Biochemist: The target is a CENP-V/GFA domain-containing protein from the fungus Coleophoma, possibly just one domain of it, and the binder is a nanobody of 114 residues.

The target sequence: MASVNGACNCGAVQISIPEADFPKESLLCHCLNCKASGSALASLNLVIPASSVKMEKGQPKKYLETEGASGKPLDRWFCGDCGSPCFSISSAMPEISFVKSGLFMKEFKKTGRTMPAPAKEGWWRNHEEWEKSVGRNVVE

The starting nanobody: QVQLQESGGGLVQAGGSLRLSCAASGSDLSFNPMGWYRQAPGKQREFVAISFVGVTIYAGSVKGRFTISRDNAKNTVYLQMNSLEPEDTAVYYCNVYRGGTHYWGQGTQVTVSA

Predicted complex (target, then binder):
């Protein structure tokens, strides 16, 4: 089966996802915790079955977030060596992994593969006034 | 608030098929996870399938036999259940996750006889 490979910035954490489970669209989240954890304007998430995320190398560290926008506990997994956000799993929907698109950006640029475009931007109210939305549907 | 109404349950012989439907009332749910869970007697409620932004996710025990689909214009999610086995006997619940809250229907009984 063909797989899509991703890695953190330092390469210590590597994952693979079956091509059949790799999404055609992504989601942007502008919640303040996503901005803080990634030091970014938003997190660009790939919705993937949690059982389909195969750890090929290493083990990320977990931060249990209990004070998030949803009010539900969220496990944020990140590389303990380089800090790269890897994926998040909500206790409310443990079957879904919100995989951070950054894990695939270096590989996709090398191979000319396009990152899935966002179908939705959530928590848009937290954007900076100089930003412009890019998702098909924007939710404040 | 979101209200959910399941239909399509019943009694079927092993190897048979059923199609469940779940209509949601209220606001547009096109970008909310919608899916199915089930609870057999004496067991915990378990995940069956979710549809979310064009992605479908199945429990391993039903993959290849069950198909989730949705009609966003009708706020309706469907579960086509083929090759049913006695172990599929359960109350099937429709679910929507919205605003940090899971909304549940009342459930529909599916009974698969040997």
């Amino acid at each position: 089966m063909a797989s899509v490979n991703g890695a953190c910035n330092c390469g210590a954490v590597q994952i693979s996802i079956p091509e059949a489970d790799f999404p055609k669209e992504s989601l942007l989240c502008h919640c303040l915790n996503c901005k803080a954890s990634g030091s970014a304007l938003a997190s660009l998430n790939l919705v993937i079955p949690a059982s389909s995320v195969k750890m090929e190398k290493g083990q990320p560290k977990k931060y249990l977030e209990t004070e998030g926008a949803s009010g539900k506990p969220l496990d944020r997994w990140f590389c303990g060596d380089c800090g790269s956000p890897c994926f998040s799993i909500s206790s409310a929907m443990p079957e879904i992994s919100f995989v951070k698109s950054g894990l695939f950006m270096k590989e996709f640029k090398k191979t000319g593969r396009t990152m899935p475009a966002p179908a939705k931007e959530g928590w848009w109210r937290n954007h900076e006034e100089w930003e412009k939305s890019v998702g098909r549907n924007v939710v404040e | 608030q979101v209200q959910l109404q399941e239909s399509g349950g019943g009694l079927v012989q092993a190897g048979g098929s059923l199609r469940l439907s779940c209509a949601a009332s209220g606001s547009d749910l096109s970008f909310n996870p919608m899916g199915w869970y089930r609870q057999a007697p004496g067991k915990q409620r378990e995940f069956v399938a979710i549809s979310f932004v064009g992605v479908t996710i199945y429990a391993g025990s039903v993959k290849g036999r069950f198909t989730i689909s949705r009609d966003n214009a009708k706020n309706t999610v469907y579960l086509q259940m083929n090759s049913l086995e006695p172990e599929d006997t359960a109350v099937y619940y429709c679910n929507v996750y919205r605003g940090g809250t899971h909304y549940w229907g009342q459930g529909t009984q599916v009974t698969v006889s040997a």

Where is the site?

Structural biologist: It spans several strands and nearby loops. Target strands contribute L27, V47, P49, I96, F98, K120 and N137, and loops add K72, A92, M93 and E95. Numbering runs sequentially along each chain, with no antibody scheme. All the structures here are computed, as is every verdict on whether a mutation strengthens binding, weakens it or leaves it alone.

Biochemist: Taking the starting nanobody as the working design, what does F31E in CDR1 do?

Structural biologist: Predicted affinity stays about level, so F31 is kept. The phenylalanine rests against the target's K120 and N137. Glutamate lies against K120 and V139 and hydrogen bonds to K120 through its own backbone, but no salt bridge appears. The new contacts seem to be worth about as much as the old.

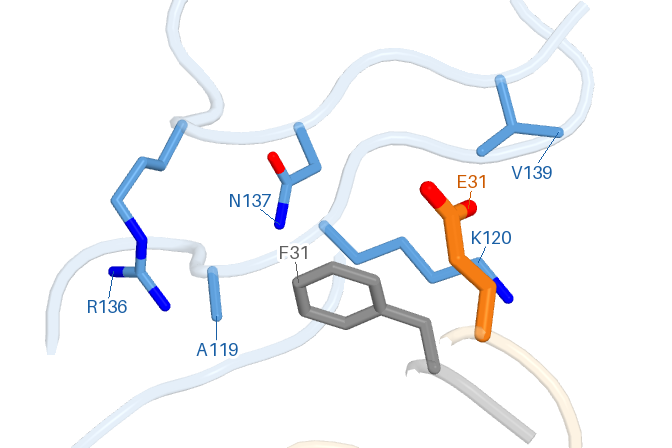
F31E beside target residues K120, N137 and V139, with the old side chain in gray, the new one in orange and the target's residues in blue. The close-ups each come from a single predicted structure, whose polar contacts are dashed; the text goes by what most predictions agree on, which may be fewer bonds.

Biochemist: What about V55Y, in CDR2?

Structural biologist: Predicted affinity falls, and the mutation is dropped. Valine sits against the target's V47. Tyrosine keeps that contact, reaches P23 and hydrogen bonds to the backbone of E25. Those additions don't explain a loss, though so large a ring may be awkward to fit here.

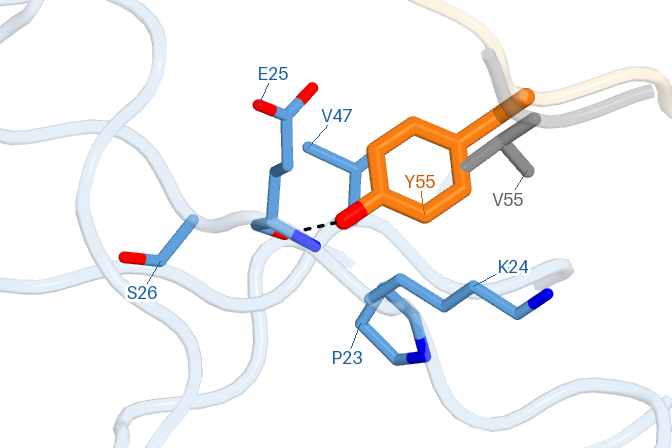
V55Y with target residues P23, E25 and V47.

Biochemist: And I57Y, in the same loop?

Structural biologist: That brings a large fall in predicted affinity, so I57 stays. Isoleucine lies against the target's P49 and I96, a good hydrophobic match. The tyrosine variant cannot be placed on the target with confidence, which leaves no new contacts to inspect. My inference is that the ring is too bulky for the spot.

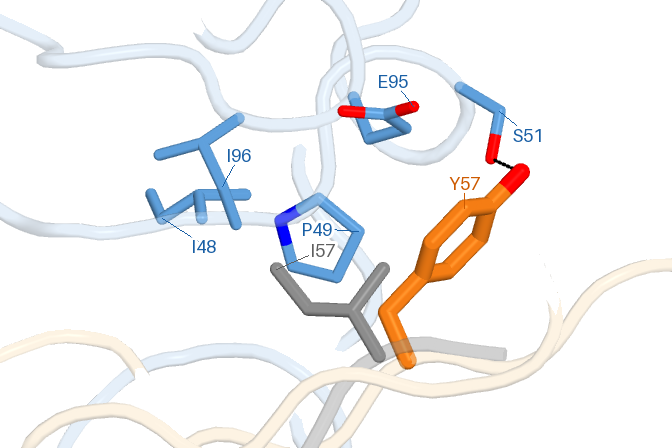
I57Y near target residues P49, E95 and I96.

Biochemist: How does F31V compare?

Structural biologist: It makes no real difference to predicted affinity and isn't adopted. Valine touches the target's K120 and N137, just as phenylalanine does. With an aromatic, an acidic and a small branched residue all faring alike, position 31 looks permissive.

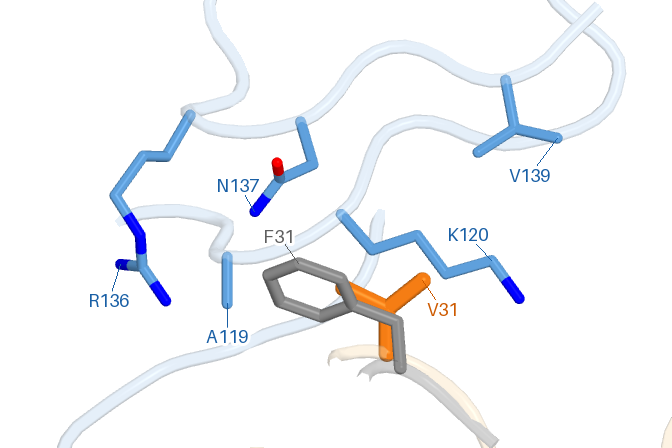
F31V alongside target residues K120 and N137.

Biochemist: In CDR3, what comes of H102L?

Structural biologist: Predicted affinity holds steady, and the working design keeps H102. Histidine hydrogen bonds to the backbone of the target's A92, whereas leucine makes a nonpolar contact with that residue. One interaction appears to substitute for the other.

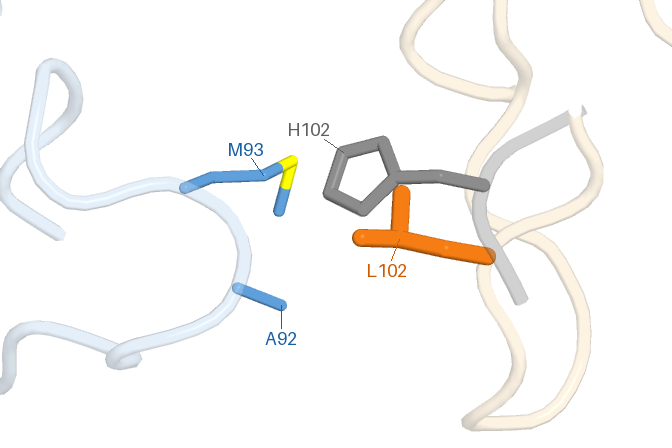
H102L next to target residues A92 and M93.

Biochemist: What happens with V53E in CDR2?

Structural biologist: The variant falls in predicted affinity and is set aside. Valine contacts the target's L27. Glutamate does too, and it also lies against K120 and forms a salt bridge with it. Putting a charge beside a leucine may cost more in lost hydration than the ion pair repays.

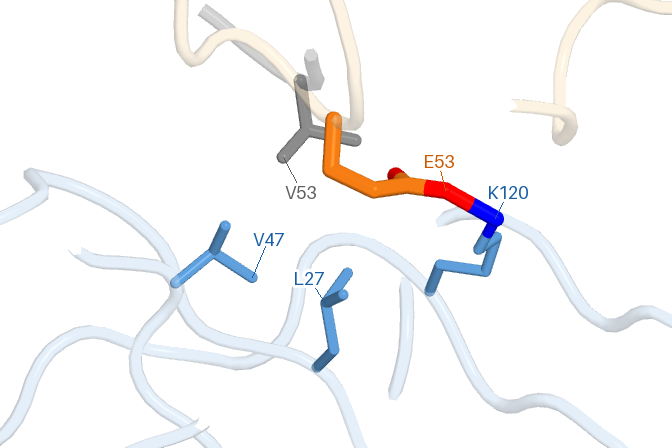
V53E among target residues L27, V47 and K120.

Biochemist: And V55S?

Structural biologist: Predicted affinity rises, so V55S enters the working design. Serine preserves valine's contact with the target's V47 and adds a hydrogen bond to that residue's backbone. Tyrosine also found a backbone partner, so a hydrogen bond alone is evidently not enough. The advantage probably lies in making one with a small side chain that fits close to the strand.

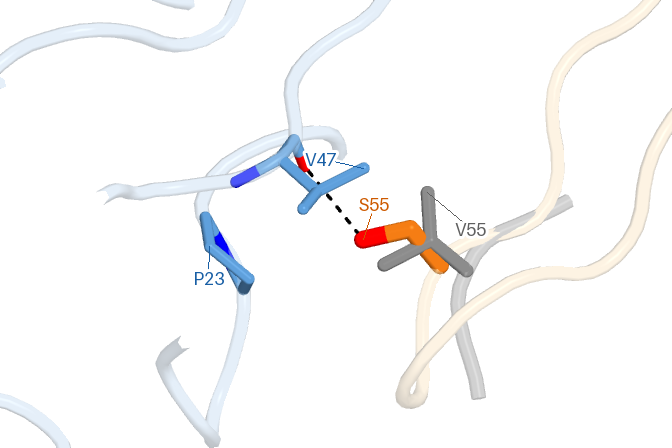
V55S with target residues P23 and V47.

Biochemist: With S55 in place, what does N32D do in CDR1?

Structural biologist: Predicted affinity is essentially unchanged, and N32 remains. Asparagine has no consistent contact with the target, and aspartate only grazes K120. The charge seems too peripheral to matter.

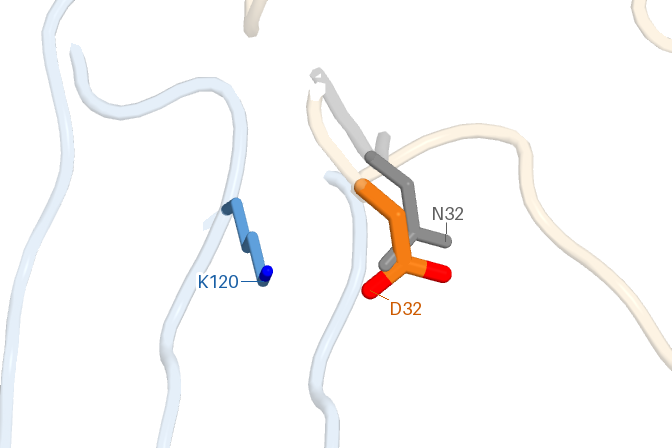
N32D and the target's K120.

Biochemist: What about V53N?

Structural biologist: It leaves predicted affinity about where it was and isn't carried forward. In the current working design, valine only brushes the target's E25, S26 and A119. Asparagine hydrogen bonds to the backbone of S26. That bond may just repay the cost of taking an amide out of water.

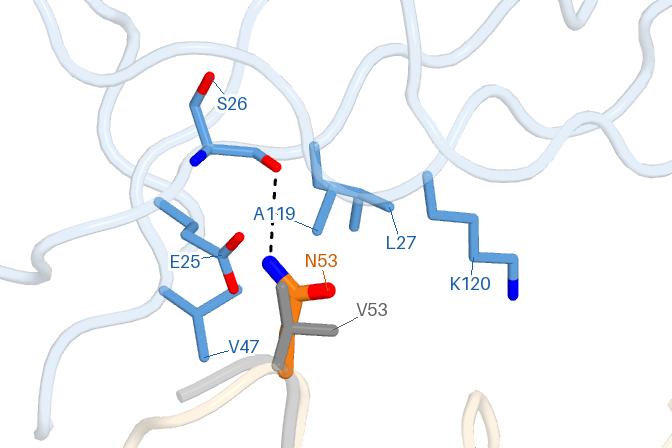
V53N near target residues E25, S26 and A119.

Biochemist: How does its neighbor respond to F52I?

Structural biologist: With a fall in predicted affinity, so F52 stays. Phenylalanine spans a hydrophobic patch formed by the target's L27, V47 and F98. Isoleucine holds on to V47 and F98 and picks up I96, but loses L27. Elsewhere, the nanobody's K63 gains a salt bridge with the target's D21, which does not rescue the variant. The broad ring probably covers this patch better than a branched chain can.

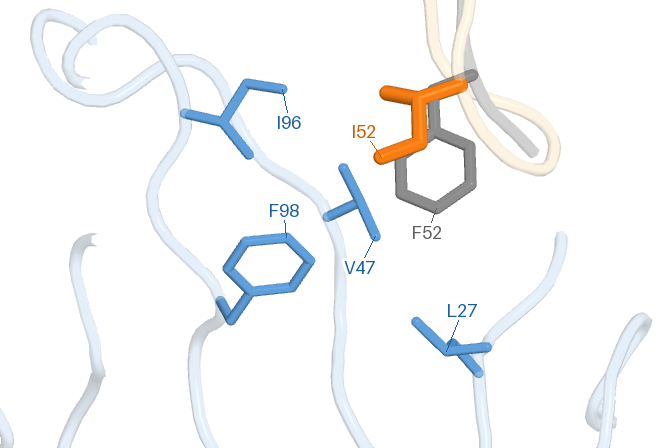
F52I against target residues L27, V47, I96 and F98.

Biochemist: What is the effect of S55I?

Structural biologist: Predicted affinity falls sharply, and serine is retained. Its contact with the target's V47 and its hydrogen bond to that backbone both vanish, leaving isoleucine against P23 instead. Isoleucine has no hydroxyl to offer, and its bulk may keep it from settling by the strand. That fits the pattern at position 55, where serine beats valine and both larger residues lose ground.

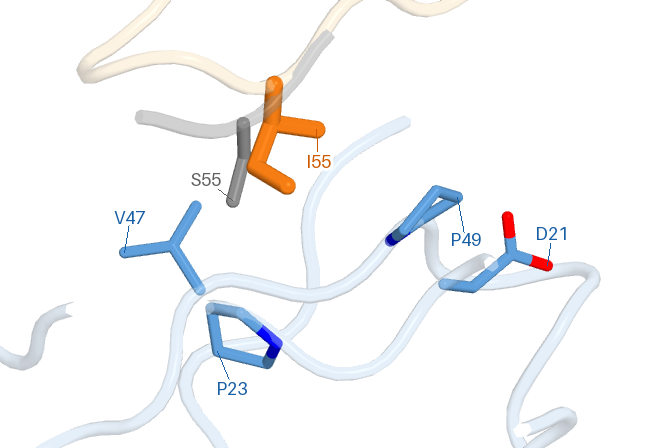
S55I with target residues P23 and V47.

Biochemist: And Y97W, in CDR3?

Structural biologist: Here predicted affinity falls, so the working design keeps Y97. Tyrosine lies against the target's A92 and M93. Tryptophan touches both and extends to S90, while the nanobody's I50 gains a contact with M93. The contacts alone don't account for the loss.

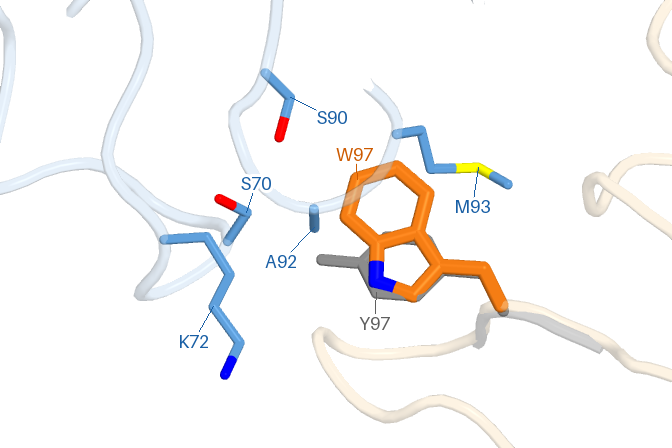
Y97W beside target residues S90, A92 and M93.

Biochemist: What does G54S do in CDR2?

Structural biologist: It produces a rise in predicted affinity and joins S55 in the working design. Glycine makes only glancing contact with the target's E25. Serine hydrogen bonds to the backbone of K24 and E25. A short hydroxyl side chain seems well suited to the exposed peptide groups of that target loop, and serine may also make CDR2 less flexible than glycine does.

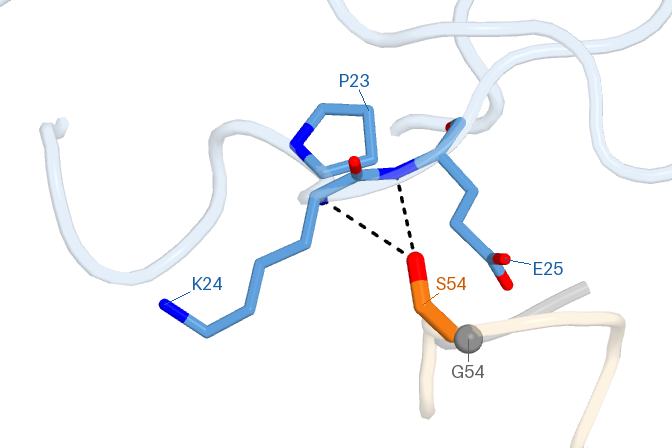
G54S at target residues P23, K24 and E25.

Biochemist: On that background, what about V53L?

Structural biologist: Predicted affinity rises, and L53 is carried forward. With both serines present, valine rests against the target's E25 and L27. Leucine contacts A119 instead, and the nanobody's S54 gains a hydrogen bond from its own backbone to E25. The longer nonpolar side chain may let the loop seat better, something neither glutamate nor asparagine seems to manage, although those are modelled in different backgrounds. I can't separate the value of the A119 contact from that of the neighbor's new bond.

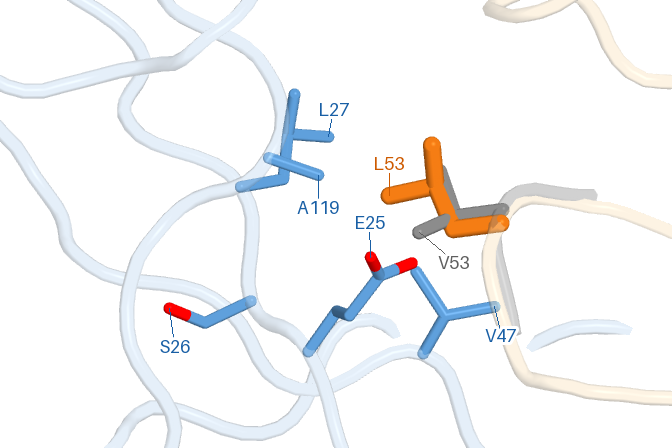
V53L among target residues E25, L27 and A119.

Biochemist: And S54Q?

Structural biologist: Predicted affinity falls, so S54 stays. Serine nestles against the target's K24 and E25, hydrogen bonding to their backbone and to E25 through its own backbone as well. Glutamine keeps only a packing contact with E25. It is polar too, but its amide probably sits too far out to make the same bonds. Glycine appears to offer too little here, and glutamine too much length.

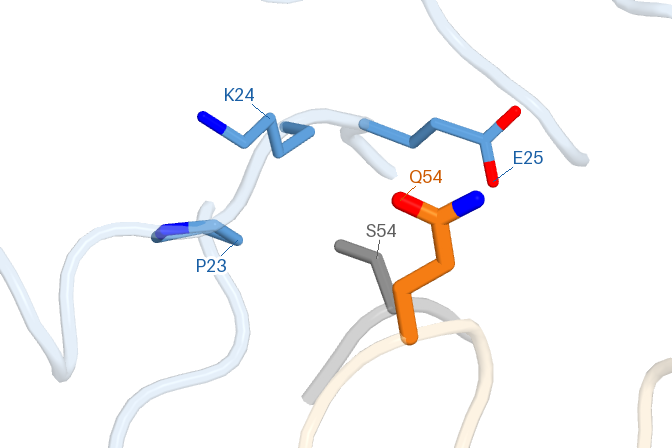
S54Q with target residues P23, K24 and E25.

Biochemist: Which design comes out best overall?

Structural biologist: The one carrying V53L, G54S and V55S, three adjacent mutations in CDR2. Its predicted affinity is far above that of the starting nanobody, and its interface is modelled with confidence.

Its sequence: QVQLQESGGGLVQAGGSLRLSCAASGSDLSFNPMGWYRQAPGKQREFVAISFLSSTIYAGSVKGRFTISRDNAKNTVYLQMNSLEPEDTAVYYCNVYRGGTHYWGQGTQVTVSA

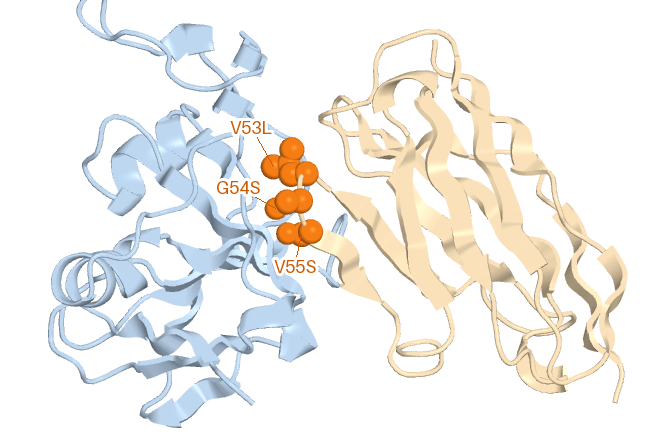
The whole final complex, with the target in pale blue, the nanobody in pale orange and the side chains that differ from the start as orange spheres.

Biochemist: So what does this target want from a binder?

Structural biologist: The predictions favor a CDR2 that combines hydrophobic packing with close hydrogen bonds to the target's backbone. Position 52 does best with an aromatic ring over the target's L27, V47 and F98, and position 57 with a compact aliphatic side chain against P49 and I96. Between them, leucine is favored at 53, reaching A119, and small hydroxyl side chains at 54 and 55, bonding to the backbone at K24, E25 and V47. In CDR3, tyrosine is preferred to tryptophan at 97, against the target's A92 and M93.

The nanobody's P33, F47 and I50 also contact the target, at M93, E95 and I96 respectively, but no variant probes them. Positions 31, 32 and 102 tolerate the substitutions tried, with no predicted gain.

The models argue against larger side chains at 54, 55, 57 and 97, against replacing the ring at 52 with isoleucine, and against glutamate at 53. Extra contacts or a new salt bridge do not guarantee higher predicted affinity on this surface, where the side chain's fit seems to count for more.